# Fitting a nanobody to a thioredoxin domain

A site that mixes exposed hydrophobic groups with charges poses a double problem: a binder must cover the former without stranding the latter away from water. Here the target is a thioredoxin domain-containing protein from Bacteroidota, and the binder is a nanobody. Every structure and outcome below is a computed prediction rather than a measurement.

Target sequence: MVCLVQAQSVRKVKITELETVIKQSQRPLVINFWATYCKPCLEEMPGLVKAAEQYSKDSVQLILVSLDLEEDYPDKVNSFVKRFKVKGMLYWLDEYDADYFCPRVDSSWSGAIPASLFVNNKTGYRSFQERALTASQVQLQIATMLAPARSQQ

Starting nanobody: QVQLQESGGGLVQAGGSLRLSCAVSGSTDSISVMDWYRQAPGKQRELVASLYFFVPTIYADSVKGRFTITRDNAKNTVYLQMNSLKPEDTAVYYCHAITMDYGRRPLGKSYWGQGTQVTVSS

The two are predicted to dock like this:
């Protein structure tokens, strides 16, 4: 038996690449912005990951985007991602100018983390949450995101 | 705003021990994490240990079980206890801190000490 230990590694991404991933997704997305030095980010992460994984059968895709400083990528970021055991897309954002990249995610974003974006391109649903979320709050956001379009009026 | 001063480096025989100290001064209330990094000649700087108050301590695989990072809040000092030293541990060791300033962008800011040389002879 060959046991391949698949280390979760975080892919470097520019904001323009991330915009394309979000815009072109055919799956409902939960996108979380975090950093290893952000205590409330790390506190919310286990519940957020568990809540998003409960909706895997609904095709929900979890995306984690690290805003860590360049000196902490890849080693420290990869160490933390390994702890979360995430089954999703893992990025490190290779940008240093928040005034440039934050508005490309959401025009209301102050740059504070944790922050989460919920997007369903099929229904036009979009919700940006600049705060820590409990597992119940994540579940509510996902349930709302998955609701039929006419119920989102 | 945060200043870091390492001490305790030196020459030691393989199998020996050293304790590095990092004195921390300045605006210490905003420090989110304290780390030790090392850089051997001709190599990239690598993480050795990370100390957080809110998650378990991280160690590089190459030092697990041999190195211990601790903090003395009363002295504003972080320590790296290095046991069972090997020639491969020879490097300049750097103390590192990240502050989190909720009122500014970017959210994290990095501070480095000057480094202290550790040389492990065979």
């Amino acid at each position: 038996m060959v046991c391949l230990v698949q280390a979760q590694s975080v892919r470097k991404v520019k904001i323009t690449e991330l915009e394309t991933v979000i815009k072109q997704s055919q799956r409902p997305l939960v996108i979380n912005f975090w950093a290893t030095y952000c205590k409330p980010c790390l506190e919310e992460m286990p519940g957020l990951v568990k809540a998003a994984e409960q909706y895997s059968k609904d095709s929900v895709q979890l995306i984690l985007v690290s805003l860590d400083l360049e000196e902490d990528y890849p080693d420290k970021v990869n160490s933390f991602v390994k702890r979360f055991k995430v089954k999703g897309m893992l990025y490190w954002l290779d940008e240093y100018d928040a005034d440039y990249f934050c508005p490309r995610v959401d025009s209301s974003w102050s740059g504070a983390i944790p922050a989460s974006l919920f997007v369903n391109n099929k229904t036009g649903y979009r919700s940006f949450q600049e705060r820590a979320l409990t597992a119940s709050q994540v579940q509510l956001q996902i349930a709302t995101m998955l609701a039929p379009a006419r119920s989102q009026q | 705003q945060v200043q870091l001063q390492e001490s305790g480096g030196g020459l030691v025989q393989a199998g020996g021990s050293l304790r590095l100290s990092c004195a921390v001064s300045g605006s210490t209330d905003s420090i989110s994490v304290m780390d030790w990094y090392r850089q051997a000649p001709g190599k990239q700087r690598e993480l050795v240990a990370s100390l957080y108050f809110f998650v378990p301590t991280i160690y590089a695989d190459s030092v697990k079980g041999r190195f211990t990072i601790t903090r003395d809040n009363a002295k504003n000092t972080v320590y790296l206890q290095m046991n069972s030293l090997k020639p491969e541990d020879t490097a300049v060791y750097y103390c590192h801190a990240i502050t989190m300033d909720y009122g500014r962008r970017p959210l994290g800011k990095s501070y480095w000490g000057q480094g202290t040389q550790v040389t492990v002879s065979s």

Residues are numbered sequentially along each chain. Each trial alters the parent sequence, meaning the best design so far.

## Methionine 100 to phenylalanine, tyrosine 102 to glutamate

In the binder's CDR3 loop, Met100 rests against target Tyr37 and Cys38, while Tyr102 grazes target Pro40. For this binder, the swaps are predicted to help binding, and both are kept. Phe100 additionally reaches target Ile113, and Glu102 settles against Pro40. The ring may cover this hydrophobic patch more fully, although either swap could be responsible.

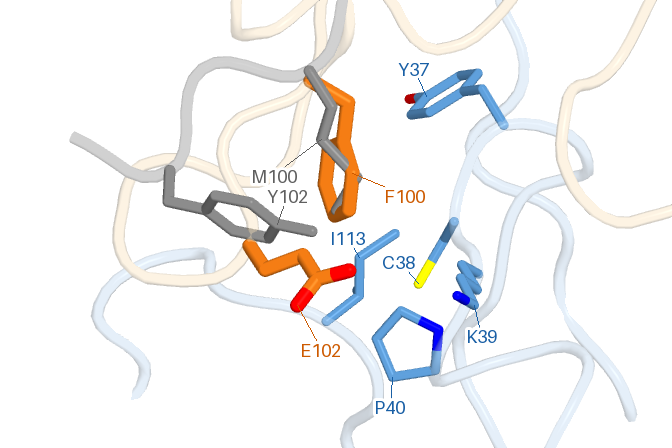
Methionine 100 to phenylalanine and tyrosine 102 to glutamate (old gray, new orange), with target Tyr37, Pro40 and Ile113 in blue. The close-ups each come from a single predicted structure, whose polar contacts are dashed; the text goes by what most predictions agree on, which may be fewer bonds.

## Serine 50 to glycine, glycine 108 to leucine

Binder Ser50, in CDR2, brushes target Lys76; the backbone of Gly108, in CDR3, hydrogen-bonds to target Tyr37. After these swaps, the binder is predicted to hold on far more loosely than the parent sequence. No reliable pose emerges, so contacts cannot explain the loss.

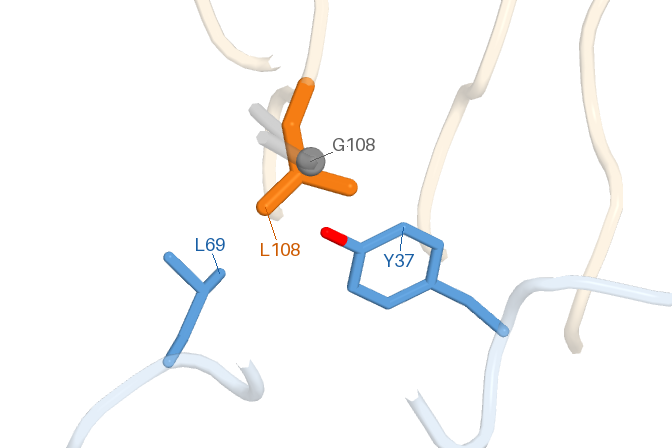
Glycine 108 to leucine, near target Tyr37 and Leu69.

## Aspartate 35 to lysine, arginine 105 to lysine

Binder Asp35, in CDR1, forms a salt bridge with target Lys76 despite lying near target Asp72. Arg105, in CDR3, pairs with target Asp99. If both swaps are made, the binder is expected to bind far worse. Its placement becomes uncertain, possibly because Lys35 repels Lys76.

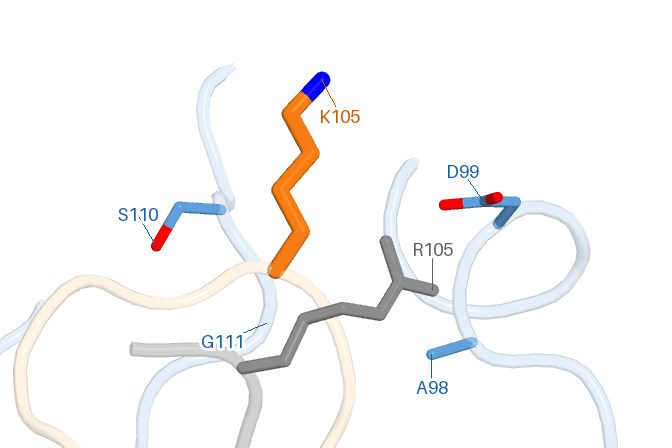
Arginine 105 to lysine, near target Asp99.

## Serine 32 to threonine

Binder Ser32, in CDR1, hydrogen-bonds to the backbone of target Tyr37. The threonine variant roughly matches the parent sequence in predicted binding and is not adopted. The bond persists, suggesting that the extra methyl is simply tolerated.

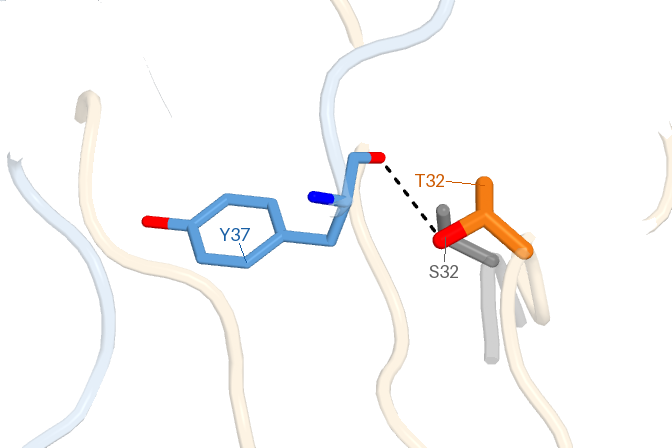
Serine 32 to threonine, beside target Tyr37.

## Isoleucine 98 to valine, serine 110 to glycine

In CDR3, Ile98 contacts target Tyr37 and Leu69, and binder Ser110 hydrogen-bonds to target Glu71. With both swaps, modelled association is favored over the parent sequence, and they carry forward. Val98 keeps those contacts, while Gly110 loses the bond. Binder His96 now meets Glu71, and binder Tyr52 bonds to the backbone of target Thr36, so smaller side chains may allow closer seating.

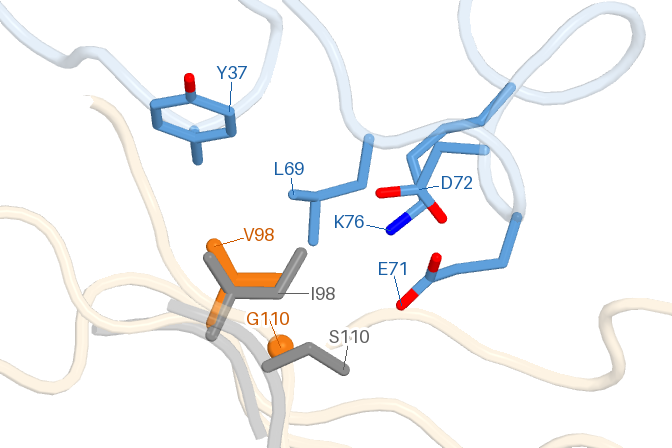
Isoleucine 98 to valine and serine 110 to glycine, near target Tyr37, Leu69 and Glu71.

## Serine 32 to glycine, aspartate 35 to arginine

Binder Ser32 and Asp35 engage target Tyr37 and Lys76, respectively. These swaps greatly hinder predicted binding. No dependable pose results; a positive charge facing Lys76 is again a plausible cause, though not an isolated one.

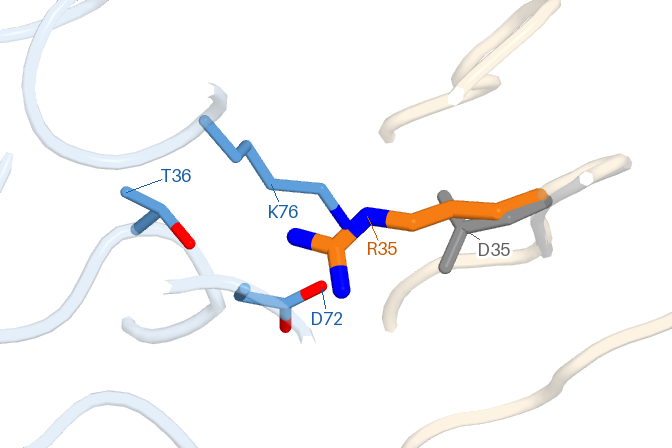
Aspartate 35 to arginine, overlaid on the earlier pose near target Asp72 and Lys76.

## Tyrosine 52 to aspartate, glycine 110 to asparagine

Binder Tyr52, in CDR2, bonds to target Thr36 and leans on target Phe80; binder Gly110 skims target Leu69 and Glu71. After the swaps, the modelled hold is far looser. The pose is unresolved, but a carboxylate probably suits Phe80 poorly compared with a ring.

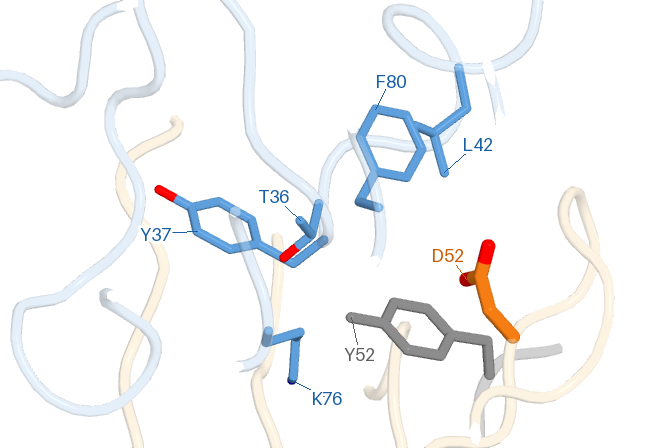
Tyrosine 52 to aspartate, near target Thr36 and Phe80.

## Glutamate 102 to tyrosine, glycine 103 to alanine

In CDR3, Glu102 contacts target Pro40, and Gly103 grazes target Ala112. If these swaps are made, the binder is expected to bind about equally well, so the parent sequence stays. Neither new residue makes firm contact, although binder Pro106 gains contact with target Ala98.

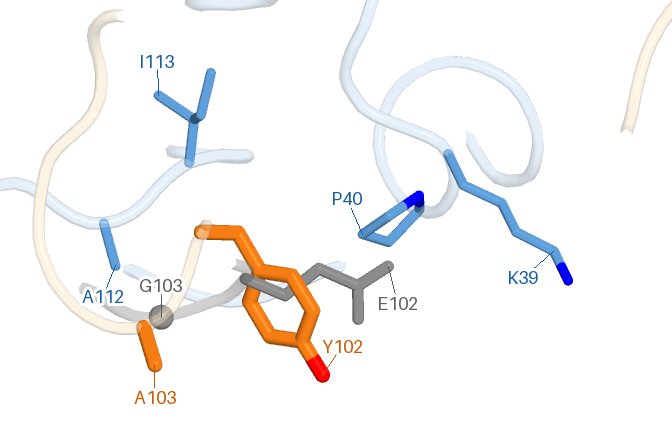
Glutamate 102 to tyrosine and glycine 103 to alanine, near target Pro40 and Ala112.

## Glutamate 102 to alanine, glycine 103 to serine

The same binder residues again start beside target Pro40 and Ala112. This variant also roughly matches the parent sequence in predicted binding and is set aside. Ala102 only brushes the target and Ser103 finds no steady partner, suggesting that both positions are peripheral.

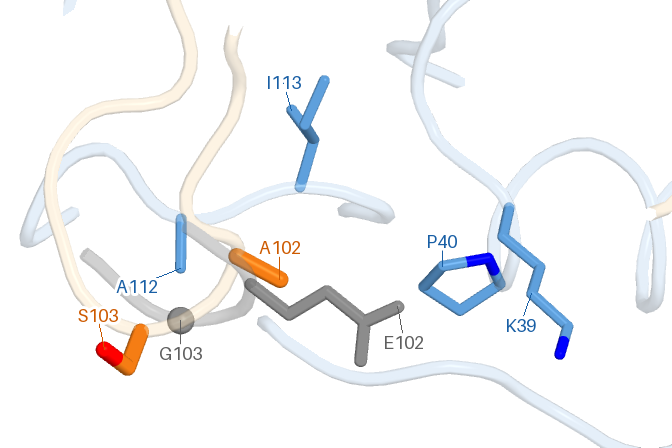
Glutamate 102 to alanine and glycine 103 to serine, near target Pro40 and Ala112.

## Glutamate 102 to tyrosine, glycine 108 to arginine

Binder Glu102 touches target Pro40, and binder Gly108 bonds to target Tyr37. For this variant, computed association is strongly disfavored relative to the parent sequence. Tyr102 still meets Pro40, and Arg108 reaches target Tyr37, Leu67 and Leu69. However, binder His96 and Leu107 lose their packing against target Glu71 and Phe101. Since Tyr102 is tolerated in an earlier trial, bulk at 108 is the likelier cause.

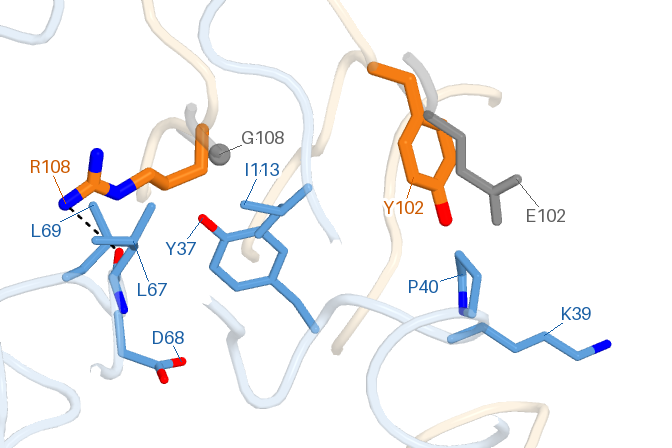
Glutamate 102 to tyrosine and glycine 108 to arginine, near target Tyr37, Pro40 and Leu69.

## Tyrosine 52 to glutamine, glycine 108 to methionine

Binder Tyr52 lies against target Thr36 and Phe80, with binder Gly108 at target Tyr37. This variant falls far short of the parent sequence in predicted binding. Gln52 still bonds to Thr36 but leaves Phe80. Met108 contacts target Tyr37, Leu67 and Leu69, yet binder Ser32, Glu102 and Leu107 lose interactions, as though the added bulk wedges the surfaces apart.

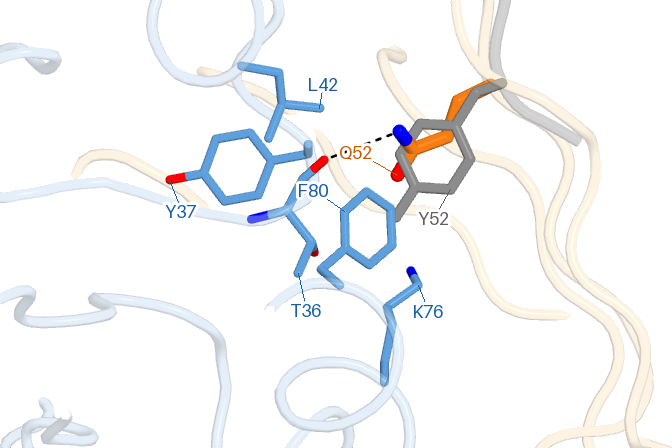
Tyrosine 52 to glutamine, near target Thr36 and Phe80.

## Arginine 105 to glycine

Binder Arg105 forms a salt bridge with target Asp99 and engages target Ser110 and Gly111. For this binder, the swap helps predicted binding and is retained. Gly105 makes little contact, but neighboring Pro106 gains packing against target Ala98 and Phe101. Glycine may let the loop settle, outweighing a salt bridge that competes with water.

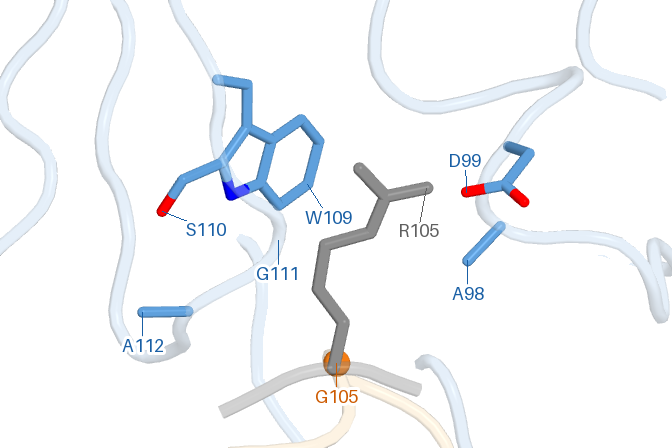
Arginine 105 to glycine, near target Ala98, Asp99 and Gly111.

## Tyrosine 52 to phenylalanine, proline 56 to glycine

In CDR2, Tyr52 bonds to target Thr36 and touches target Phe80, while Pro56 contacts and hydrogen-bonds to target Arg83. After both swaps, the binder is predicted to hold on more tightly and becomes the parent sequence. Those bonds disappear, but Phe52 adds target Lys76 and Phe84 to its contacts, and binder Val55 also reaches Phe84. Broader nonpolar packing may more than repay the loss.

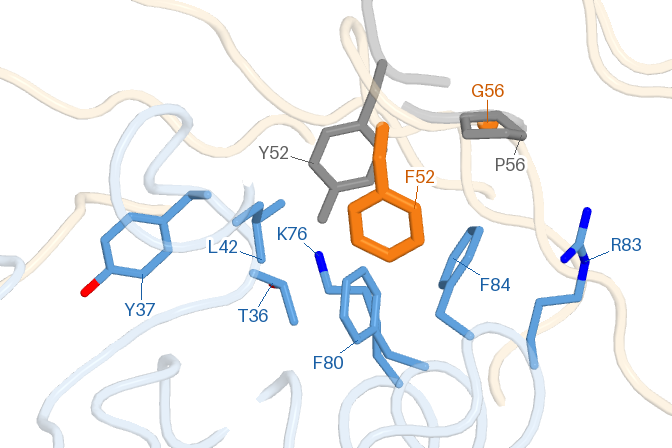
Tyrosine 52 to phenylalanine and proline 56 to glycine, near target Phe80, Arg83 and Phe84.

## Histidine 96 to tyrosine

Binder His96, in CDR3, hydrogen-bonds to target Glu71. If this swap is made, the binder is expected to bind worse. The new tyrosine bonds to target Asp72 instead, and the binder's own framework Tyr37 loses its bond to that residue, suggesting competition for one partner.

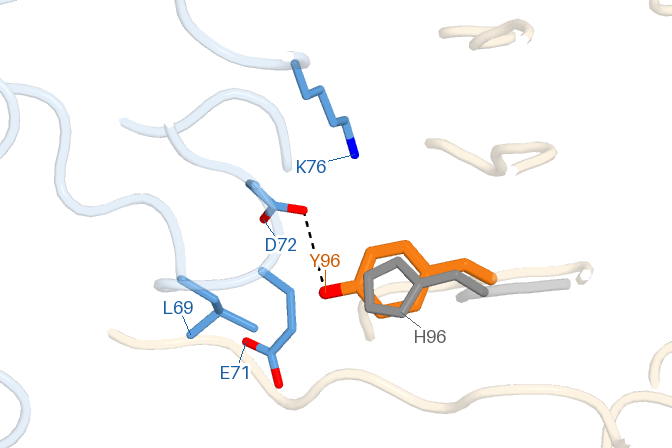
Histidine 96 to tyrosine, near target Glu71 and Asp72.

## Aspartate 35 to tyrosine, histidine 96 to asparagine

Binder Asp35 and His96 pair with target Lys76 and Glu71, respectively. The variant is predicted to underperform the parent sequence by a wide margin. It has no trustworthy pose, perhaps because both polar pairings are disturbed.

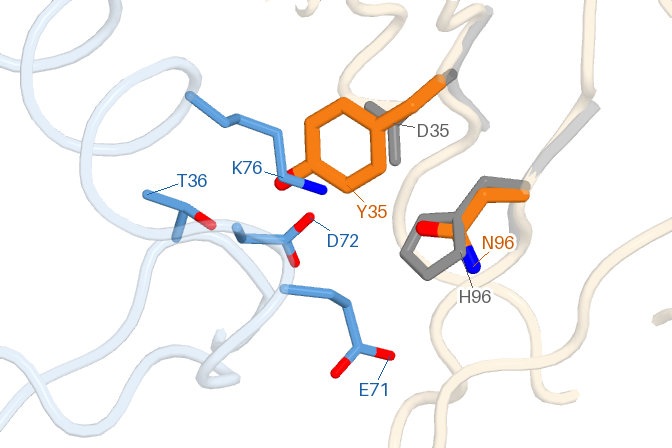
Aspartate 35 to tyrosine and histidine 96 to asparagine, overlaid on the earlier pose near target Glu71 and Lys76.

## Phenylalanine 54 to tyrosine

Binder Phe54, in CDR2, lies against target Lys39. With tyrosine, modelled association is on par with the parent sequence, which stays. The ring keeps its contact, and the hydroxyl apparently adds little.

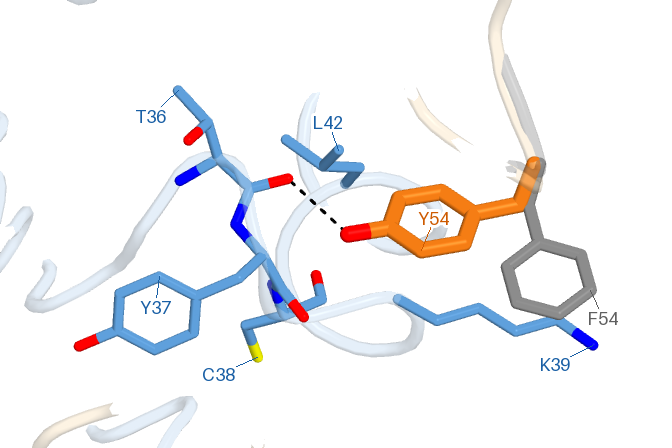
Phenylalanine 54 to tyrosine, beside target Lys39.

## Aspartate 35 to leucine, glycine 108 to aspartate

Binder Asp35 pairs with target Lys76, and binder Gly108 with target Tyr37. These swaps severely hinder predicted binding. The nanobody adopts a different pose, with Leu35 against target Tyr125 and Thr144 and Asp108 lacking a steady partner, which suggests that the original fit is no longer favorable.

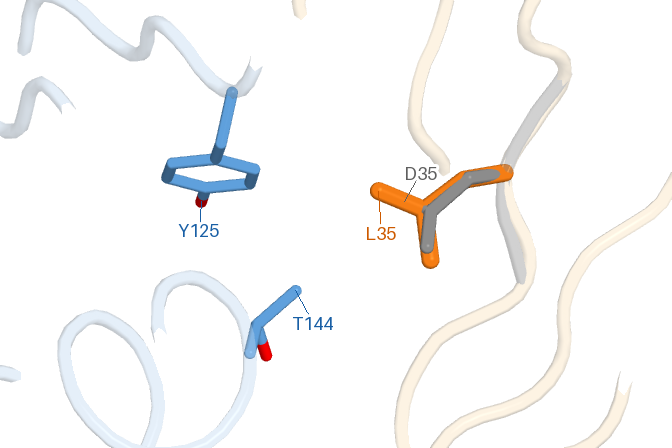
Aspartate 35 to leucine, with the old binder overlaid on the new pose near target Tyr125 and Thr144.

## Phenylalanine 52 to tyrosine, glutamate 102 to aspartate

Binder Phe52 contacts target Thr36, Lys76, Phe80 and Phe84, and binder Glu102 touches target Pro40. After these swaps, the predicted hold is looser than that of the parent sequence. Tyr52 misses Phe84, and Asp102 leaves Pro40. Given the tolerance at 102, the restored hydroxyl is the likelier cause.

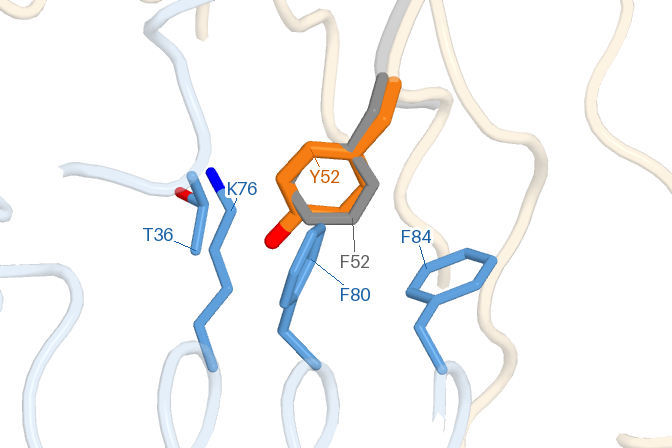
Phenylalanine 52 to tyrosine, near target Phe80 and Phe84.

## The accumulated swaps

The best design, predicted to bind far better than the start, carries Phe52, Gly56, Val98, Phe100, Glu102, Gly105 and Gly110.

Final nanobody: QVQLQESGGGLVQAGGSLRLSCAVSGSTDSISVMDWYRQAPGKQRELVASLFFFVGTIYADSVKGRFTITRDNAKNTVYLQMNSLKPEDTAVYYCHAVTFDEGRGPLGKGYWGQGTQVTVSS

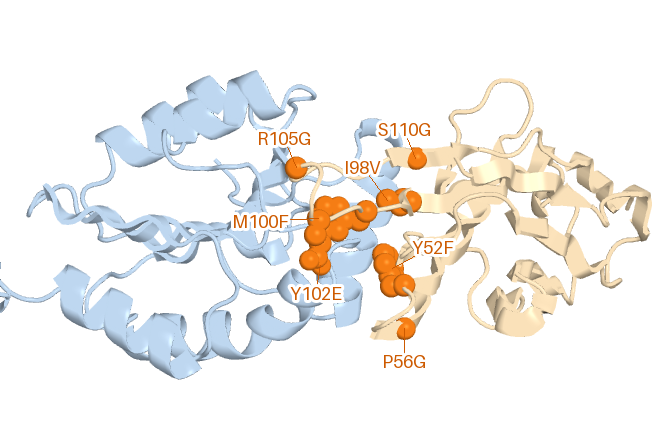
The final complex, with the target pale blue, the binder pale orange and changed side chains as orange spheres.

The predictions favor nonpolar cover for the target's hydrophobic patches: binder Phe52 against target Phe80 and Phe84, binder Val98 and Phe100 around target Tyr37, and binder Pro106 and Leu107 against target Phe101. The charged patch is best met by aspartate at binder position 35, facing target Lys76, and by hydrogen bonds from binder His96 and Tyr37 to target Glu71 and Asp72.

Elsewhere on the binder, glycine is favored at 105 and appears to suit 56, 108 and 110, while 32, 54, 102 and 103 allow some variation. The predictions argue against tyrosine at 96 and, on the evidence of paired swaps only, against replacing Asp35, removing the ring at 52 or adding a side chain at 108.